# Side-chain swaps in a minibinder against ThiS

A phenylalanine on a strand, beside a patch of valine and alanine ringed by charged residues, marked this site on the thiamine biosynthesis protein ThiS from an Acidobacteriota bacterium. All structures and binding effects here were predicted by a model, and experiments might show otherwise.

Target sequence: MKLEINGEEKSFEWPLTLLSLIEQMGLKPDRVAVELNREIVSRDRWAQTNLADGDRLEIVHFVGGGRNSCSASSAANLDFPPGTPLVTSEIH

Starting binder, 85 residues: MSIPELFLRYGNYVDMGGSLETFEMIAALFVEAAREDRRNAREIARLFRIVGKQFVTERIKNPRERREAMRLYDRTLALLRRIAQ

Folding the sequences together gives this model.
Amino acid sequence: MKLEINGEEKSFEWPLTLLSLIEQMGLKPDRVAVELNREIVSRDRWAQTNLADGDRLEIVHFVGGGRNSCSASSAANLDFPPGTPLVTSEIH
Amino acid sequence: MSIPELFLRYGNYVDMGGSLETFEMIAALFVEAAREDRRNAREIARLFRIVGKQFVTERIKNPRERREAMRLYDRTLALLRRIAQ
């Protein structure tokens, strides 16, 4: 199964749900917004949302709550698909 | 304001909870970012389209506030697109 994620084609094993995809990417669900084929999919529907070959996803992962939440390395160092707007400051 | 800084601030608003008042602050934040950095205004508008709609539809639980926030979302997205022209 091939999906377009943030403008980049990636291959995955079928079957796949949005929840499984987000978990495989190592993202925190409460820090992610997902648009599937131009429609926002709420987090409570991710487990029920089956992905199909050729689906187009925009996944936005945002970092916030910079206090004592998860460590910056665990959140900021996650690989995001290309086309993701943010991530870490270029200065480390 | 840079896009990484924008998202850091957005995440802080998400932690404040899902209310119309918080979404008003979020909308103002994105408009401010787009006006300050017109080179990235199209990307800022795209980001708001995605995270802003998610905020309104998922994080605001009060139906009256959600309806009002959706109207603000539509207006804010239109404004961001005008800035991005």

Binder helix 1 lay against target F62 and reached R31 and G65. Binder helix 3 covered target A33 and V60, with salt bridges to target E35, R43 and E58. Both chains had a glutamate at position 58, and swaps always refer to the binder.

## 1. R59V

Binder R59, on helix 3, hydrogen-bonded to the backbone of target D30 but sat near the like charge of target R43. Valine was predicted to be neutral and was not kept. It made no steady contact, so losing the bond may have offset any relief from repulsion.

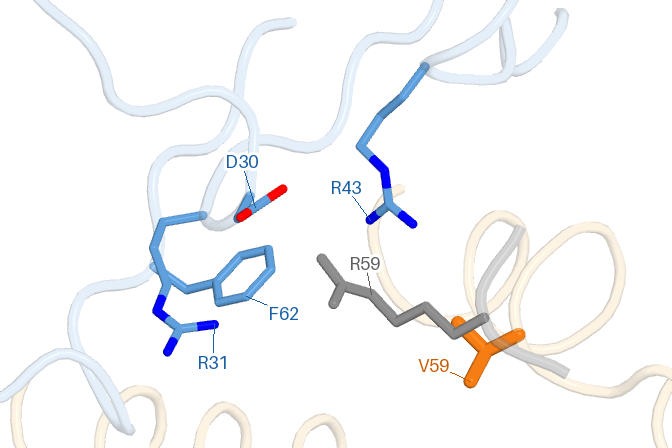
R59V, with the old side chain in gray, the new one in orange, and target D30, R31, R43 and F62 in blue. In every panel, a dashed line is a polar contact in that particular model; the text counts only contacts that most of the models share.

## 2. K53N

Binder K53, on helix 3, rested against target I40. Asparagine left predicted binding about the same and was set aside. The pose shifted but the I40 contact persisted, suggesting that it did not require a positive charge.

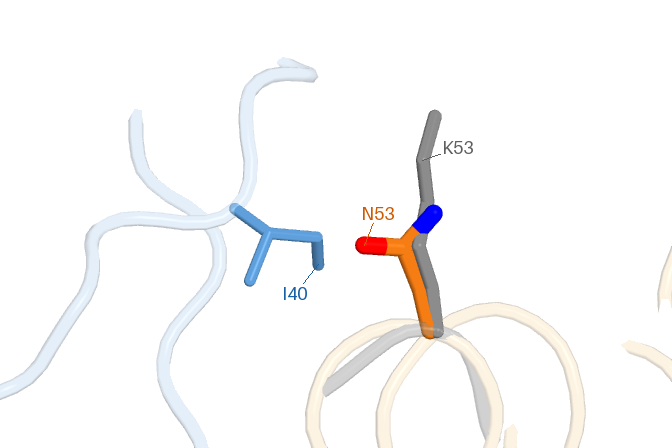
K53N beside target I40, with the old binder laid onto the new pose.

## 3. L8V

Binder L8, on helix 1, only grazed target V63 and G64. The valine variant was about as likely to bind, by the model, and was not adopted. V8 brushed those residues and target G65 in a shifted pose, where binder R59 gained a salt bridge to target D30 without evident benefit.

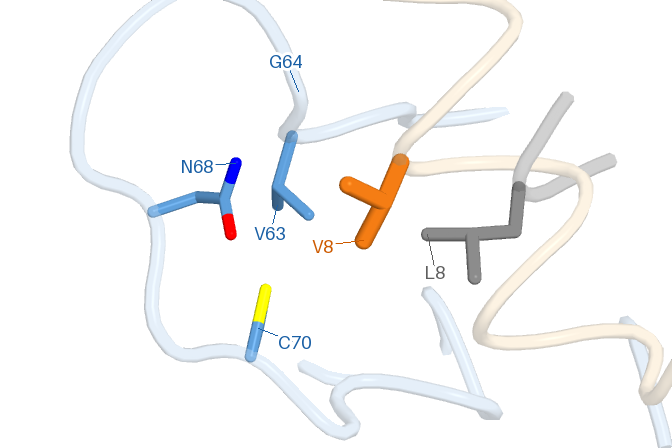
L8V with target V63, G64, N68 and C70.

## 4. G18A

Binder G18 sat in a loop with no lasting target contact. Alanine was predicted to make little difference, so glycine stayed. Although the pose moved, the added methyl group found nothing on the target to hold.

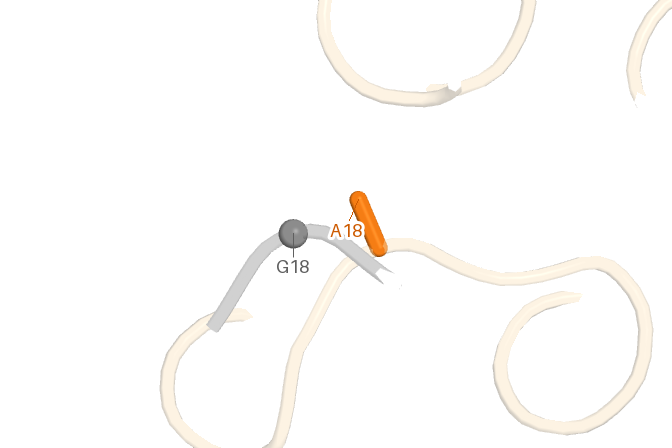
G18A, with no target residue close enough to be drawn.

## 5. R46K

Binder R46, on helix 3, formed a salt bridge with target E58. The swap was predicted to be neutral, and the start remained the best design so far. Lysine kept the bridge and lay against the glutamate, while the pose shifted and binder R59 paired with target D30. Either positive side chain seemed adequate in this setting.

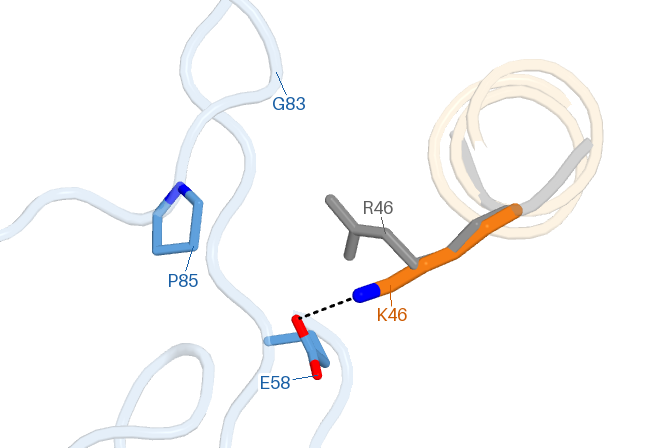
R46K with target E58, G83 and P85.

## 6. I3R/R49N/I50L

Binder I3, on helix 1, had no steady partner. On helix 3, R49 paired with target E35, and I50 covered target A33, E58 and V60. The variant was expected to be a weaker binder and was dropped. It could not be placed reliably on the target. Losing a charge pair or reshaping the side chain at 50 could have been responsible, but neither was tested alone.

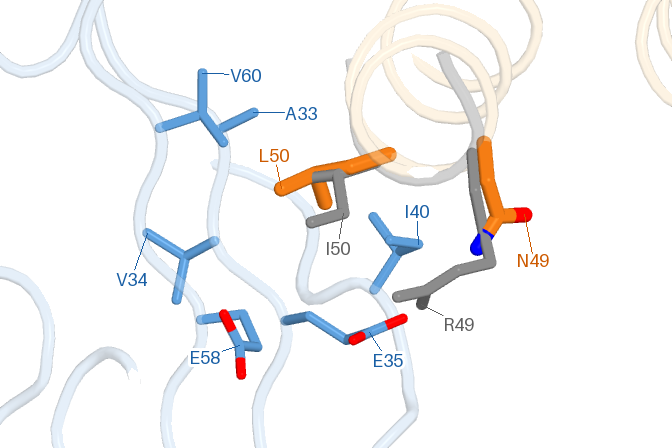
I50L and R49N with target A33, E35, E58 and V60.

## 7. F7A/G11T/Q54R

Binder F7 touched target V60 and F62, and the G11 backbone hydrogen-bonded to target R31. Binder Q54 lay on target A33 and bonded to the V32 backbone. Together the swaps were predicted to impair binding severely and were discarded. No dependable pose emerged. Alanine may have left a gap, while threonine and arginine may have crowded close contacts.

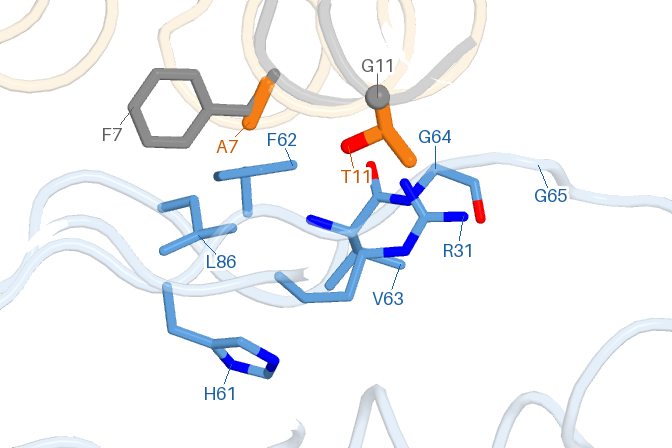
F7A and G11T laid onto the earlier design's pose, near target R31, F62 and V63.

## 8. N12R/I50D/E58Q

Binder N12 bonded to the backbone of target G65, and I50 covered the patch around target A33 and V60. Binder E58 bonded to the backbone of target S42 and R43 and paired with the R43 side chain. This variant was far less likely to bind, by the model, and was rejected. Its placement was uncertain. A carboxylate on a nonpolar patch and a lost salt bridge were plausible costs, though the swaps could not be separated.

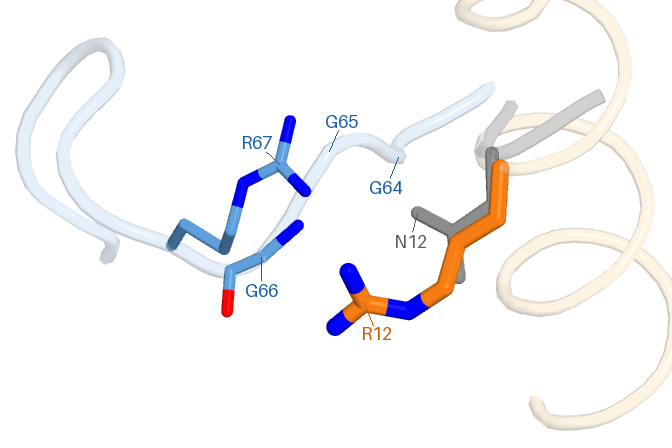
N12R laid onto the earlier design's pose, near target G64, G65, G66 and R67.

## 9. F7L

The ring of binder F7, on helix 1, lay against target V60 and F62. Leucine was predicted to improve binding, and this became the best design so far. L7 retained only the F62 contact, while binder D15 settled against target G65. A smaller nonpolar side chain may have let the helix seat more comfortably.

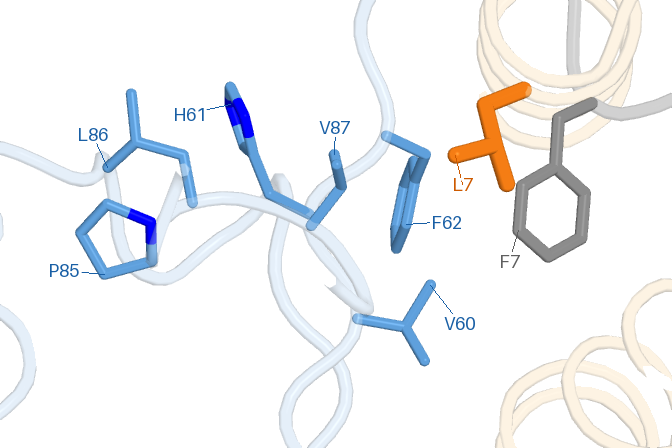
F7L with target V60, H61, F62 and L86.

## 10. N40L

Binder N40 occupied a loop and had no regular contact with the target. Leucine was predicted to be neutral and was not carried forward. It found no steady partner either, which probably explained the indifference.

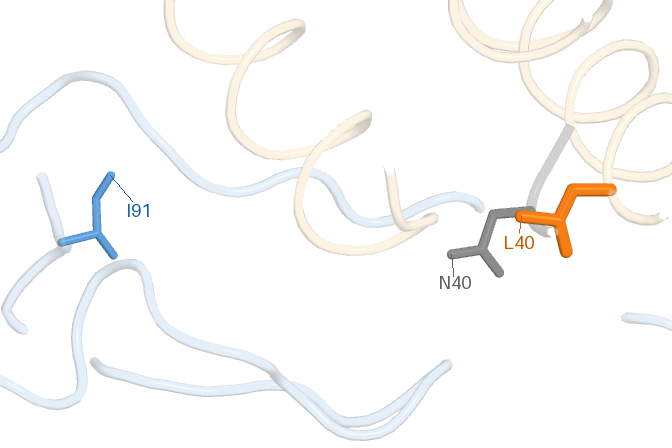
N40L with target I91.

## 11. L8E/L47M/K53Y

Binder L8 now touched target G64, while L47 and K53, on helix 3, met target V60 and I40, respectively. The variant was expected to be a stronger binder, and all three swaps were kept. Each new residue retained its partner, but the pose shifted, bringing binder V51 against target F62 and binder E58 against target R43. Flexible methionine and a broad tyrosine ring may have fitted their nonpolar partners better, although no single swap could be credited.

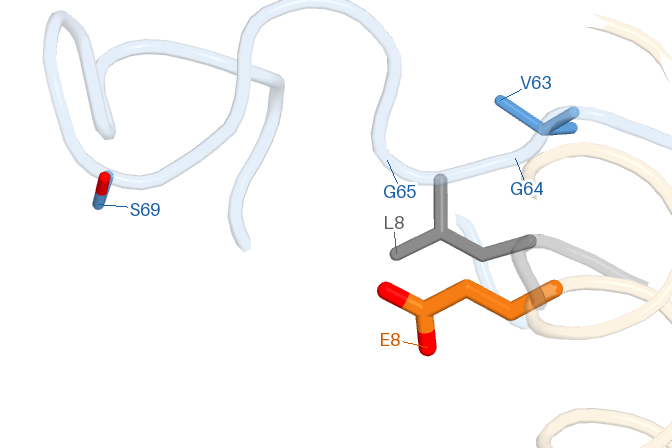
L8E with target V63, G64, G65 and S69.

## 12. V51A

Binder V51, on helix 3, contacted target V60 and F62. Alanine was predicted to leave binding much as it was, so valine stayed. A51 only skimmed target A33 and V60, but binder I50 reached target V34 and binder Q54 reached target R43, perhaps compensating.

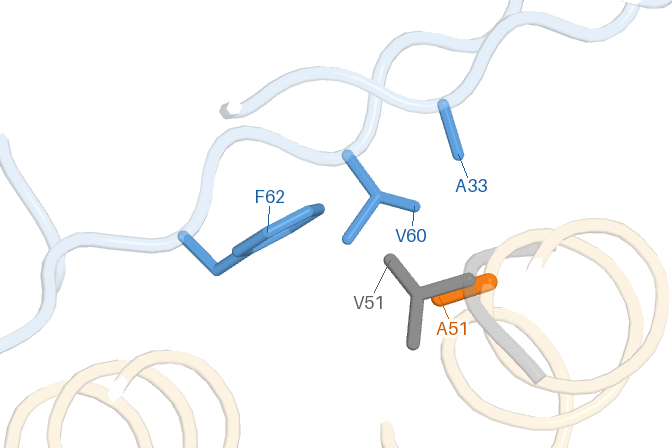
V51A with target A33, V60 and F62.

## 13. R46K/Q54N/R64K

Binder R46 paired with target E58, Q54 engaged target A33 and the V32 backbone, and R64, on helix 4, had no steady contact. The combination was predicted to be deleterious and was not kept. K46 held its bridge and K64 remained unengaged, but N54 lost the backbone bond while still touching A33. Binder V51 also left target F62, and binder E58 lost its bridge to target R43. The shorter reach of asparagine was a likely cause, though not an isolated one.

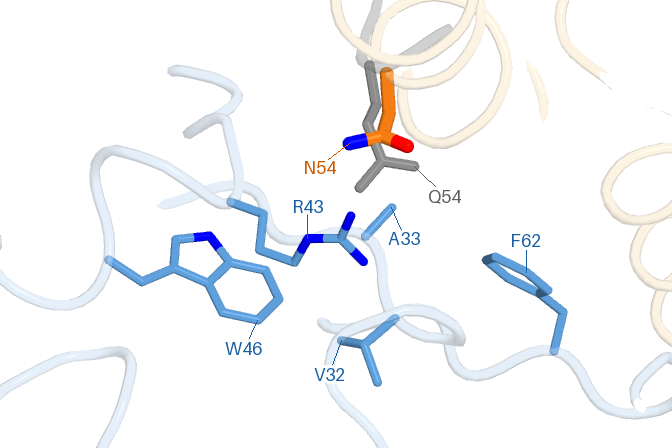
Q54N with target V32, A33, R43, W46 and F62.

## 14. G11S

Binder G11, on helix 1, bonded through its backbone to target R31. With serine the design was about equally likely to bind, by the model, and glycine was retained. S11 kept that bond, added hydrogen bonds to target R31 and the F62 backbone, and pressed against F62. However, the pose shifted and binder N12 lost its bond to target G65, possibly cancelling the gain.

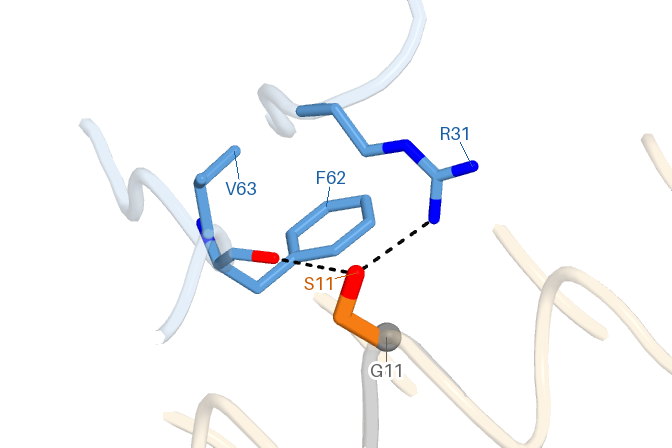
G11S with target R31, F62 and V63, the old binder laid onto the new pose.

## 15. R59M

Binder R59 now had both a backbone hydrogen bond and a salt bridge with target D30, yet remained near target R43. Methionine was predicted to be beneficial and joined the best design so far. It made no steady contact itself. Binder Q54 gained a hydrogen bond to R43, while binder E58 lost its packing there but kept the salt bridge. Removing repulsion may have helped, but valine had also removed the charge without benefit, so the side chain or the intervening swaps probably mattered too.

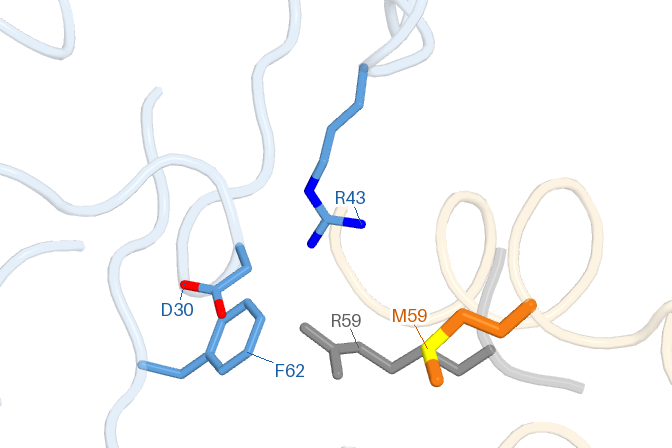
R59M with target D30, R43 and F62.

## 16. R46K

Binder R46 still formed its salt bridge with target E58. This time lysine was predicted to improve binding, and it was carried forward. It preserved the bridge and nestled against the glutamate, just as in the neutral variant 5. The contacts did not explain the difference, which presumably depended on the swaps accumulated since.

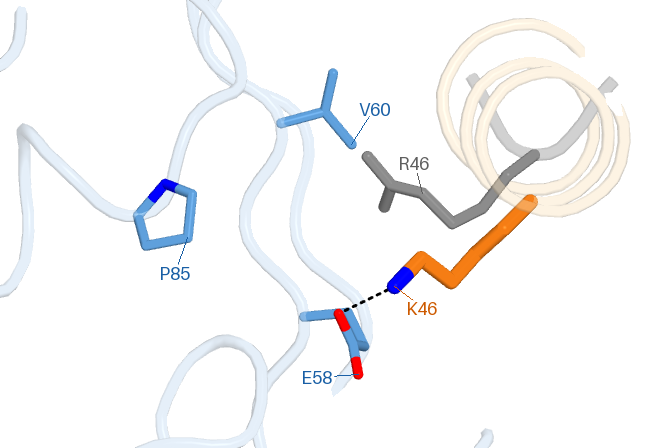
R46K with target E58, V60 and P85.

## 17. Y10V/G11L/E58S

Binder Y10 lay against target F62, the G11 backbone bonded to target R31, and binder E58 held target S42 and R43. The variant was expected to be a much weaker binder and was discarded. It gave no trustworthy pose. Lost aromatic packing, crowding at position 11 and a missing salt bridge could each have contributed.

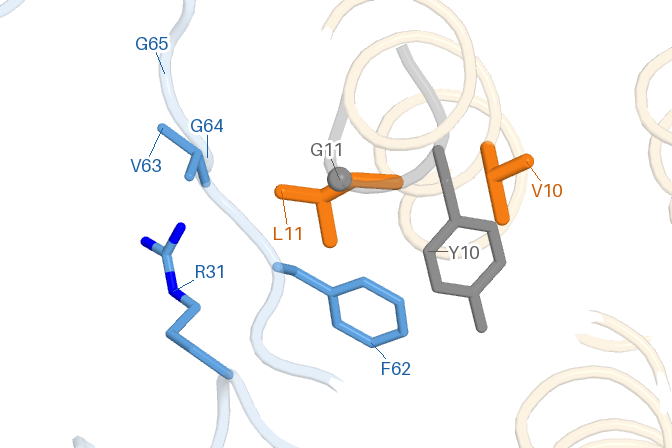
G11L and Y10V with target R31, F62, V63, G64 and G65.

## The final design and what the target favored

The best design overall was variant 16, carrying F7L/L8E/R46K/L47M/K53Y/R59M. It was expected to be a far stronger binder than the start, and its interface was modelled with confidence.

Final sequence: MSIPELLERYGNYVDMGGSLETFEMIAALFVEAAREDRRNAREIAKMFRIVGYQFVTEMIKNPRERREAMRLYDRTLALLRRIAQ

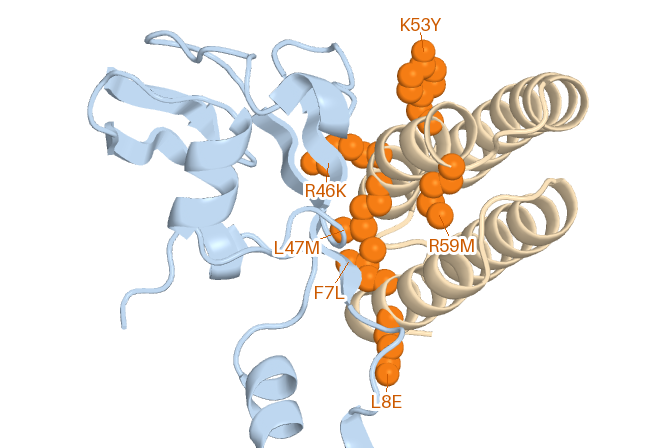
The final complex, with the target in pale blue, the binder in pale orange, and side chains that differ from the start as orange spheres.

The predictions favored a nonpolar center. Binder L7, Y10, V14 and V51 surrounded target F62, with leucine preferred to phenylalanine at 7. Binder M47, I50 and V51 covered target V60, though alanine was tolerated at 51, and Y53 rested on target I40.

Around that center, the favored design matched charges: binder D15 with target R31, binder K46 with target E58, binder R49 with target E35, and binder E58 with target R43. It also had a glutamine at 54, long enough to reach the target V32 backbone, and an uncharged methionine at 59. Position 11 accepted glycine or serine, and swaps in the binder's loops changed little.

The predictions disfavored combinations that put threonine or leucine at 11, cut the side chain at 7 to alanine or at 10 to valine, replaced I50 or Q54, or removed the charge from binder R49 or E58. Those warnings all came from grouped swaps, so they applied most firmly to the combinations tried.